The target was the protein with UniProt accession Q9P4D8: MDFMKPETVLDLGNIRDALVRMEDTIIFNFIERSQFYASPSVYKVNQFPIPNFDGSFLDWLLSQHERIHSQVRRYDAPDEVPFFPNVLEKTFLPKINYPSVLASYADEINVNKEILKIYTSEIVPGIAAGSGEQEDNLGSCAMADIECLQSLSRRIHFGRFVAEAKFISEGDKIVDLIKKRDVEGIEALITNAEVEKRILDRLLEKGRAYGTDPTLKFTQHIQSKVKPEVIVKIYKDFVIPLTKKVEVDYLLRRLEDEEDDDATQKSGGYVDRFLSSGLY

The starting binder was a nanobody (VHH): QVQLVETGGGLVQPGGSLRLSCTASGFTFSDYDMQWVRQAPGKGLEWLSSIYSEGSTITYADSVKGRFTISRDNAKNTLYLQMNSLQPDDTAVYFCARIEYSSGWIEWNYWGQGTQVTVSS

Structure prediction before any mutation:
């Protein structure tokens, strides 16, 4: 998938390959985070005397990560969604203009505040090695948290690409649901119980396999601390519902771009007129 | 009961052509995006091309671009793959698949036996 080539971005094979890799990355990141205790001080507002900052240690560290990475164009990419949009800075590098693949409002679809809340309150307690503090590893723990949060954010917000592909595919049926603002109808259209079961079954198999694959040398050293069933539960209870929320929120607004002819004539507008897809 | 039945495979010489068909039943064919994939001996599944439910082509894999053409006839519940300029490395079992979009995921569903394509002199 090459975001400079719109025809590769809404290619269904490339979308699925990206989703498979994001799934593997999330599993790995949960295994890495599971090496640490819950360490609630990492998430407590003003627990540490950070100069000129009001928030948790994780909030500060993640915001600094995002500020630095924005300077090298990370958040110019269509698949990167920041937790702290207000800390982003101008890049040092020559500007890249990615062709528009998603709706013009796509970067307004951002559930990272909810991801952060669920991660700290539900996910960390479920995967941590224990409930206590690990004061000699606070930095390493928070770095593992950042990897978890960023991989969760990418996977959940990738629902925007799946939603766009679904919109192009469904034609008049989905347009009618959007016009009626039929949230339940849109959610039903993007939900298939058999596919959800396959997602969860695959996660269960992958969670077990990471413990038994000798070619994954580093994961073999640390895999025993997170039960595969916990990973499945996190997907079922949080990742899947938040991804559906992203898709519904994206689709409900999708006709805004169709009603603005100037938006559709911009360079890089959606699988832009260069792909002979069902935009006609 | 969902069914996909692939036909049109066979033995062909290098440079030859074949037309594969996939007949669908047990679901509303016109509601679904479809694709062709193949599996060569000892290899995994390789995606070849996808087509939207209304008949516009989504994309082709680089390995088949310019040689293969996907099409569909929604009135006949049939998906097609026109294969031209066939080479020995096109030898595989060819499957059609129904594409499912669910919960930010894309799944391929294969229900048929596939059809064998063999390219040899």
């Amino acid at each position: 998938m090459d975001f400079m080539k719109p025809e590769t971005v809404l290619d269904l094979g490339n979308i699925r390959d990206a989703l498979v890799r994001m799934e593997d990355t999330i599993i790995f990141n949960f295994i890495e985070r599971s090496q640490f205790y819950a360490s609630p001080s990492v998430y407590k507002v003003n627990q540490f005397p950070i100069p000129n900052f009001d928030g948790s240690f994780l909030d500060w560290l993640l915001s600094q990560h995002e500020r630095i990475h924005s300077q090298v164009r990370r958040y110019d990419a269509p698949d990167e969604v920041p937790f702290f949009p207000n800390v982003l800075e101008k890049t040092f590098l020559p500007k890249i203009n990615y062709p528009s693949v998603l709706a013009s409002y796509a970067d307004e679809i951002n559930v990272n505040k909810e991801i952060l809340k669920i991660y700290t309150s539900e996910i960390v307690p479920g995967i941590a090695a224990g409930s206590g503090e690990q004061e000699d590893n606070l930095g390493s723990c928070a770095m593992a948290d950042i990897e978890c949060l960023q991989s969760l954010s990418r996977r959940i917000h990738f629902g925007r690409f799946v939603a766009e592909a679904k919109f192009i595919s469904e034609g008049d049926k989905i347009v009618d649901l959007i016009k009626k603002r039929d949230v339940e109808g849109i959610e039903a259209l993007i939900t298939n119980a058999e596919v959800e079961k396959r997602i969860l079954d695959r996660l269960l198999e992958k969670g077990r396999a990471y413990g038994t694959d000798p070619t994954l040398k580093f994961t073999q050293h640390i895999q025993s601390k997170v039960k595969p069933e916990v990973i499945v539960k996190i997907y079922k209870d949080f990742v899947i519902p938040l991804t559906k929320k992203v898709e519904v929120d994206y689709l409900l607004r999708r006709l805004e771009d169709e009603e603005d002819d100037d938006a559709t004539q911009k360079s890089g507008g959606y699988v832009d007129r260069f792909l002979s897809s069902g935009l006609y | 009961q969902v069914q996909l039945v692939e036909t049109g495979g066979g033995l062909v010489q290098p440079g030859g052509s074949l037309r594969l068909s996939c007949t669908a039943s047990g679901f509303t064919f016109s509601d679904y995006d479809m694709q062709w994939v193949r599996q060569a001996p000892g290899k995994g599944l390789e995606w070849l091309s996808s087509i939207y439910s209304e008949g516009s082509t989504i994309t082709y894999a680089d390995s088949v671009k310019g040689r293969f053409t996907i099409s569909r006839d929604n009135a006949k519940n049939t998906l097609y793959l026109q294969m031209n300029s066939l080479q020995p490395d096109d030898t595989a079992v060819y499957f059609c698949a129904r594409i499912e979009y669910s919960s930010g995921w894309i799944e391929w569903n294969y229900w048929g036996q596939g059809t064998q394509v063999t390219v040899s002199s």

The site was mostly helical, built largely from target residues Lys5 to Glu23, Arg155 to Ser169, Ile190 to Arg202 and Ile240 to Glu247. The nanobody engaged it chiefly through its CDR3 loop, with help from CDR1, CDR2 and the framework. Numbering runs sequentially along each chain. Every structure here was predicted, and each verdict on binding was computed from it rather than measured.

The first trial replaced binder Asn109 with Asp and was predicted to boost binding greatly. This CDR3 residue hydrogen-bonded to target Arg198 both before and after, with Asp doing so through its backbone. Nearby, binder Ser102 and Ser103 gained contacts with target Thr191 and Arg155, respectively. A negative charge beside an arginine plausibly helped, although no salt bridge appeared. Asp109 was carried forward.

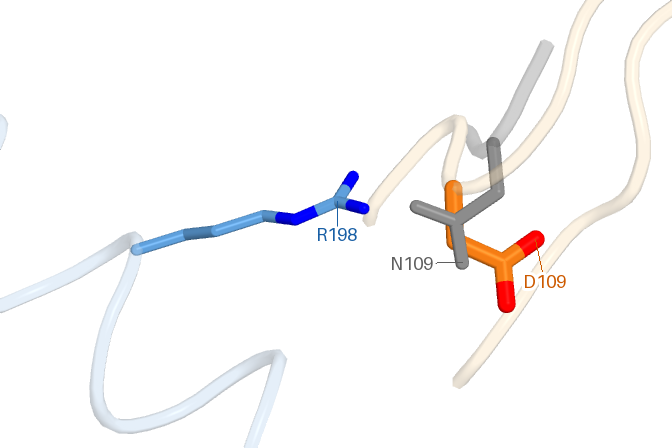
Asn109 to Asp beside target Arg198, with the old side chain gray, the new one orange and the target blue. Each close-up shows one of several predicted models, with close polar atoms joined by dashes; the description keeps to bonds found in a majority of the models.

Next came binder Asp109 to Trp, which sharply diminished predicted binding. Where Asp had bonded to target Arg198, there was no reliable pose to inspect. Added bulk or lost charge could have been responsible, and Asp stayed.

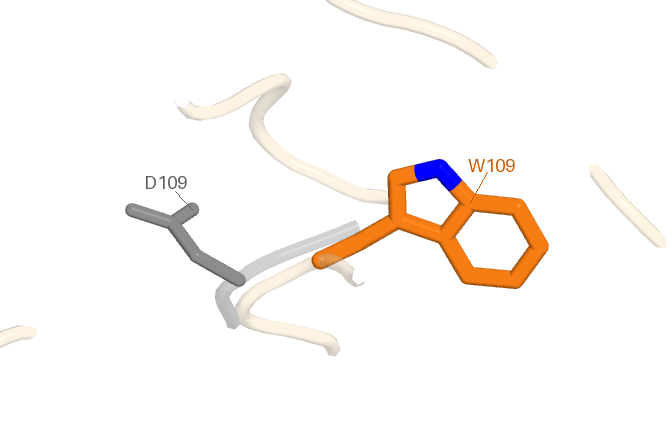
Asp109 to Trp, with the old binder superimposed on the new pose.

Binder Asp109 to Tyr was also predicted to diminish binding severely. Again the nanobody could not be placed with confidence. Taken together, the variants suggested that a small, preferably acidic residue suited the spot beside target Arg198.

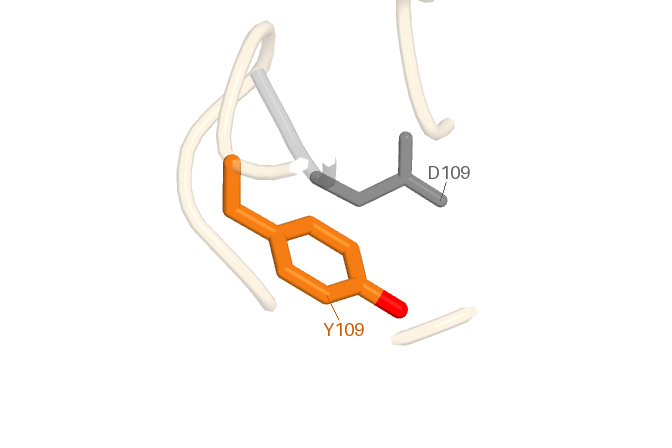
Asp109 to Tyr, with the old binder overlaid on the new pose.

In CDR2, the replacement of binder Tyr52 with Val was predicted to diminish binding. The tyrosine had hydrogen-bonded to the backbone of target Leu10 and rested against Leu12, Ala165, Ile168 and Ser169, bridging two stretches of the site. Valine, presumably too short, made no lasting contact. Binder Glu54 also came near the like charge of target Asp172. Tyr52 was retained.

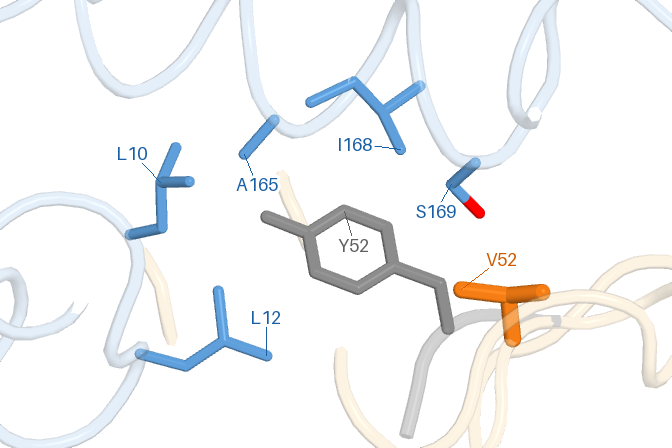
Tyr52 to Val, with target Leu10, Leu12, Ala165, Ile168 and Ser169.

Changing binder Trp108 to Phe in CDR3 gave a large boost to predicted binding. Tryptophan had leaned on target Arg16, and phenylalanine kept that contact while adding Gly13. Binder Gln35 and Trp47 both gained hydrogen bonds to that glycine's backbone. The smaller ring may have let the nanobody settle closer to the helix, where glycine leaves the main chain accessible. Phe108 joined Asp109 in the best design so far.

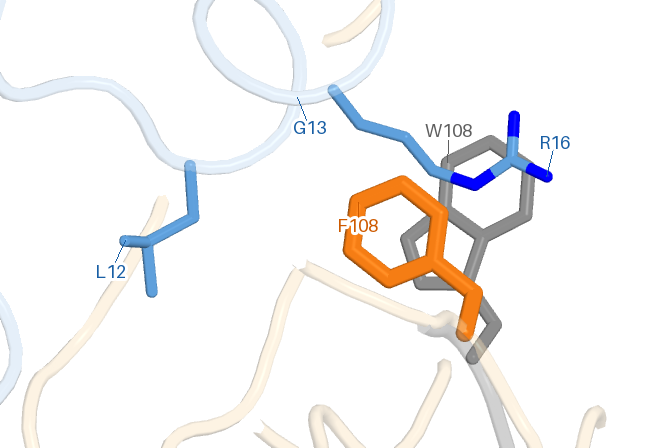
Trp108 to Phe, with target Leu12, Gly13 and Arg16.

On that background, binder Gln35 to His, in CDR1, was predicted to diminish binding greatly. Histidine touched target Leu12 but gave up glutamine's hydrogen bond to the Gly13 backbone, and binder Trp47 lost its hold on the same glycine. A rigid ring probably fitted poorly in this close approach, and it was not kept.

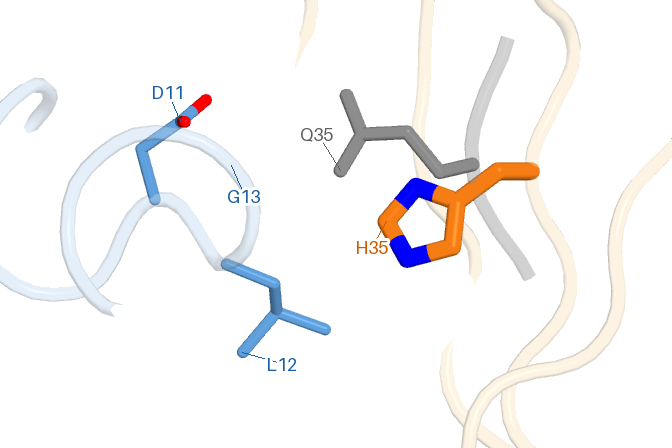
Gln35 to His, with target Asp11, Leu12 and Gly13.

With binder Thr59 to Arg in CDR2, predicted binding diminished steeply. Threonine had sat against target Glu7, Leu10 and Asp11, hydrogen-bonding to the last. Arginine bonded instead to the backbone of target Glu7 and reached Tyr270 and Phe274, while binder Gln35 and Trp47 lost their bonds to target Gly13. The extra reach apparently did not repay that disturbance, so Thr59 remained.

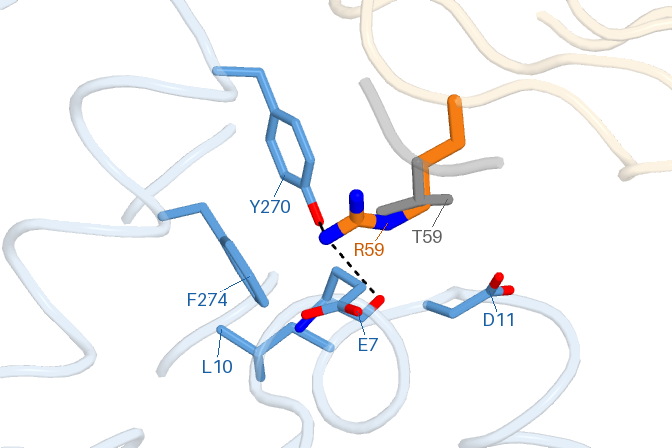
Thr59 to Arg, with target Glu7, Leu10, Asp11, Tyr270 and Phe274.

Binder Ser103 to Met, in CDR3, was predicted to diminish binding heavily. Serine had made a backbone-to-backbone hydrogen bond with target Ile190, bonded to Glu196 and touched Lys244. The methionine variant gave no trustworthy pose, so the cause was uncertain, but a long nonpolar side chain seemed ill suited to those charged neighbours. Serine stayed.

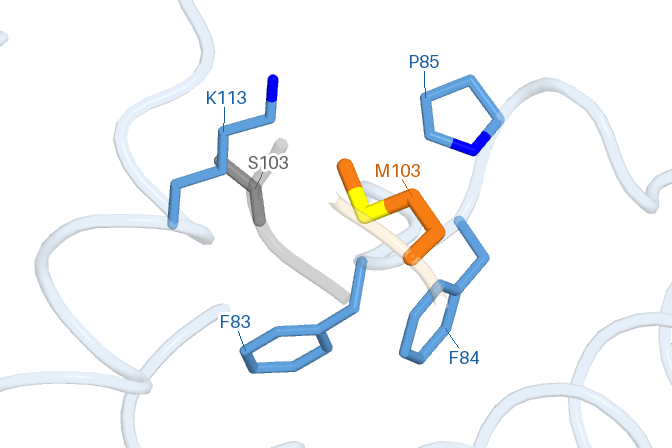
Ser103 to Met, with the old binder overlaid on the new pose near target Phe83, Phe84, Pro85 and Lys113.

The following trial, binder Ser56 to Asn in CDR2, greatly diminished predicted binding. Serine had no consistent partner, whereas asparagine bonded to the backbone of target Lys266 and touched Ser267. Once more, however, binder Gln35 and Trp47 lost their bonds to target Gly13. Contacts at the rim seemed a poor trade for these, and the replacement was dropped.

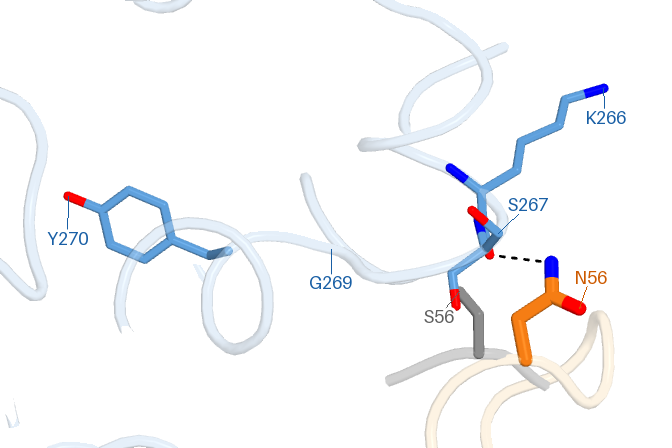
Ser56 to Asn, with target Lys266, Ser267, Gly269 and Tyr270.

Binder Gln35 to Ser was predicted to diminish binding. Glutamine's bond to target Gly13 disappeared, and serine found no stable contact in its place. Binder Trp47 and Ser50 also lost hydrogen bonds to the target's Asp11 to Gly13 segment. Serine may have been too small to support its neighbours, and it was not carried forward.

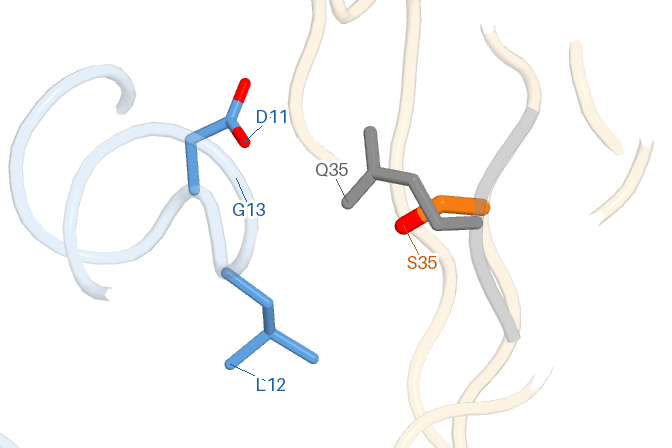
Gln35 to Ser, with target Asp11, Leu12 and Gly13.

At the same position, binder Gln35 to Asn was predicted to boost binding. Asparagine only grazed target Leu12 and Gly13, so glutamine's direct hydrogen bond was evidently dispensable, and the residue's own contacts did not explain the gain. Unlike His and Ser, though, Asn preserved the bond from binder Trp47 to target Gly13, perhaps because a compact amide fitted without unsettling its surroundings. Asn35 entered the best design so far.

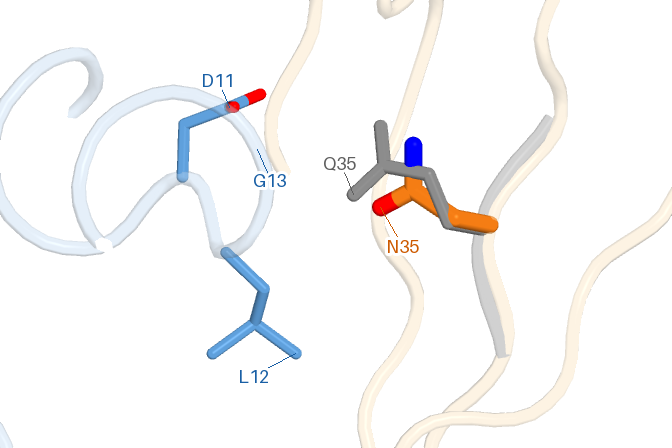
Gln35 to Asn, with target Asp11, Leu12 and Gly13.

Back in CDR3, binder Trp105 to Met diminished predicted binding. The indole had spanned two target helices, touching Arg16, Leu19, Val20 and Glu23 on one and Ile199 and Arg202 on the other. Methionine kept only Arg16, Leu19 and Ile199, suggesting that this pocket favored a broad ring over a slim hydrophobic chain. Trp105 was kept.

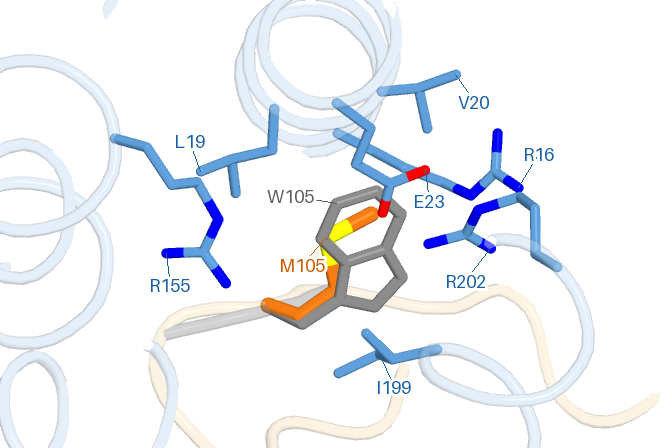
Trp105 to Met, with target Arg16, Leu19, Val20, Glu23, Ile199 and Arg202.

For binder Glu100 to Tyr, also in CDR3, the prediction was greatly diminished binding. Glutamate had hydrogen-bonded to target Asn192 and lain against Val195. With tyrosine the complex was too uncertain to interpret, leaving it unclear whether bulk or lost charge mattered more. Glu100 remained.

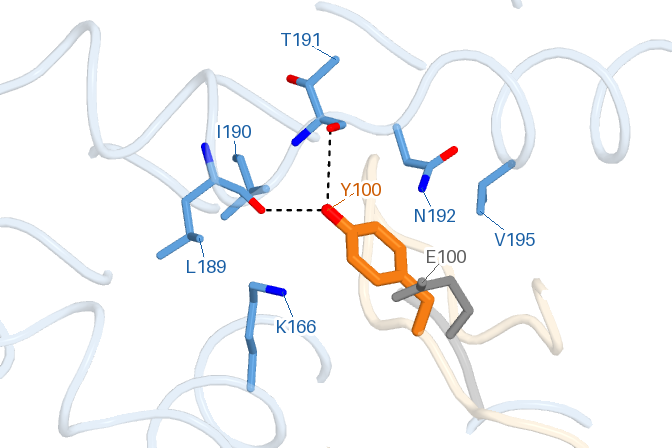
Glu100 to Tyr, with target Lys166, Ile190, Thr191, Asn192 and Val195.

In CDR1, binder Asp33 to Val was predicted to diminish binding sharply. Aspartate had touched target Leu12 and hydrogen-bonded to Ser169. Valine still touched that serine but had no polar side chain to bond with it. The pose shifted, and binder Trp47 lost its bonds to target Gly13 and Asp17. Binder Asp33 therefore seemed to help orient the nanobody, and it stayed.

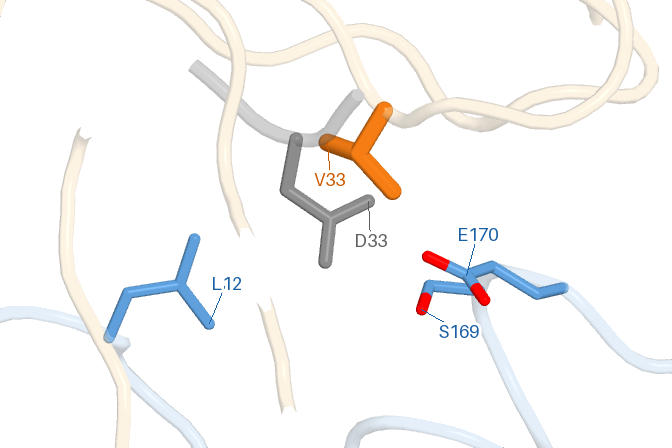
Asp33 to Val, with target Leu12, Ser169 and Glu170.

The best design overall carried Asn35, Phe108 and Asp109, had a confidently modelled interface, and was predicted to bind far better than the start: QVQLVETGGGLVQPGGSLRLSCTASGFTFSDYDMNWVRQAPGKGLEWLSSIYSEGSTITYADSVKGRFTISRDNAKNTLYLQMNSLQPDDTAVYFCARIEYSSGWIEFDYWGQGTQVTVSS

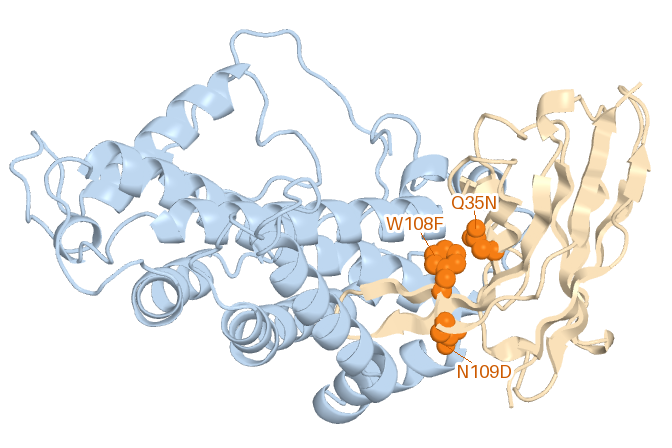
The whole final complex, with the target pale blue, the binder pale orange and the side chains that differ from the start as orange spheres.

For this target, the predictions favored a close fit around its Leu12 and Gly13. On the binder, that meant Phe rather than Trp at 108, a compact amide at 35, and Trp47 placed to bond with the target backbone. They also favored large aromatics at binder positions 52 and 105 to bridge separate stretches of the site, acidic residues at 33, 100 and 109, and small hydroxyl side chains at 56, 59 and 103. They argued against bulky replacements at 100, 103 and 109, against trimming the bridging rings or removing polarity at 33, and against reaching for peripheral contacts at the expense of the hold on target Gly13.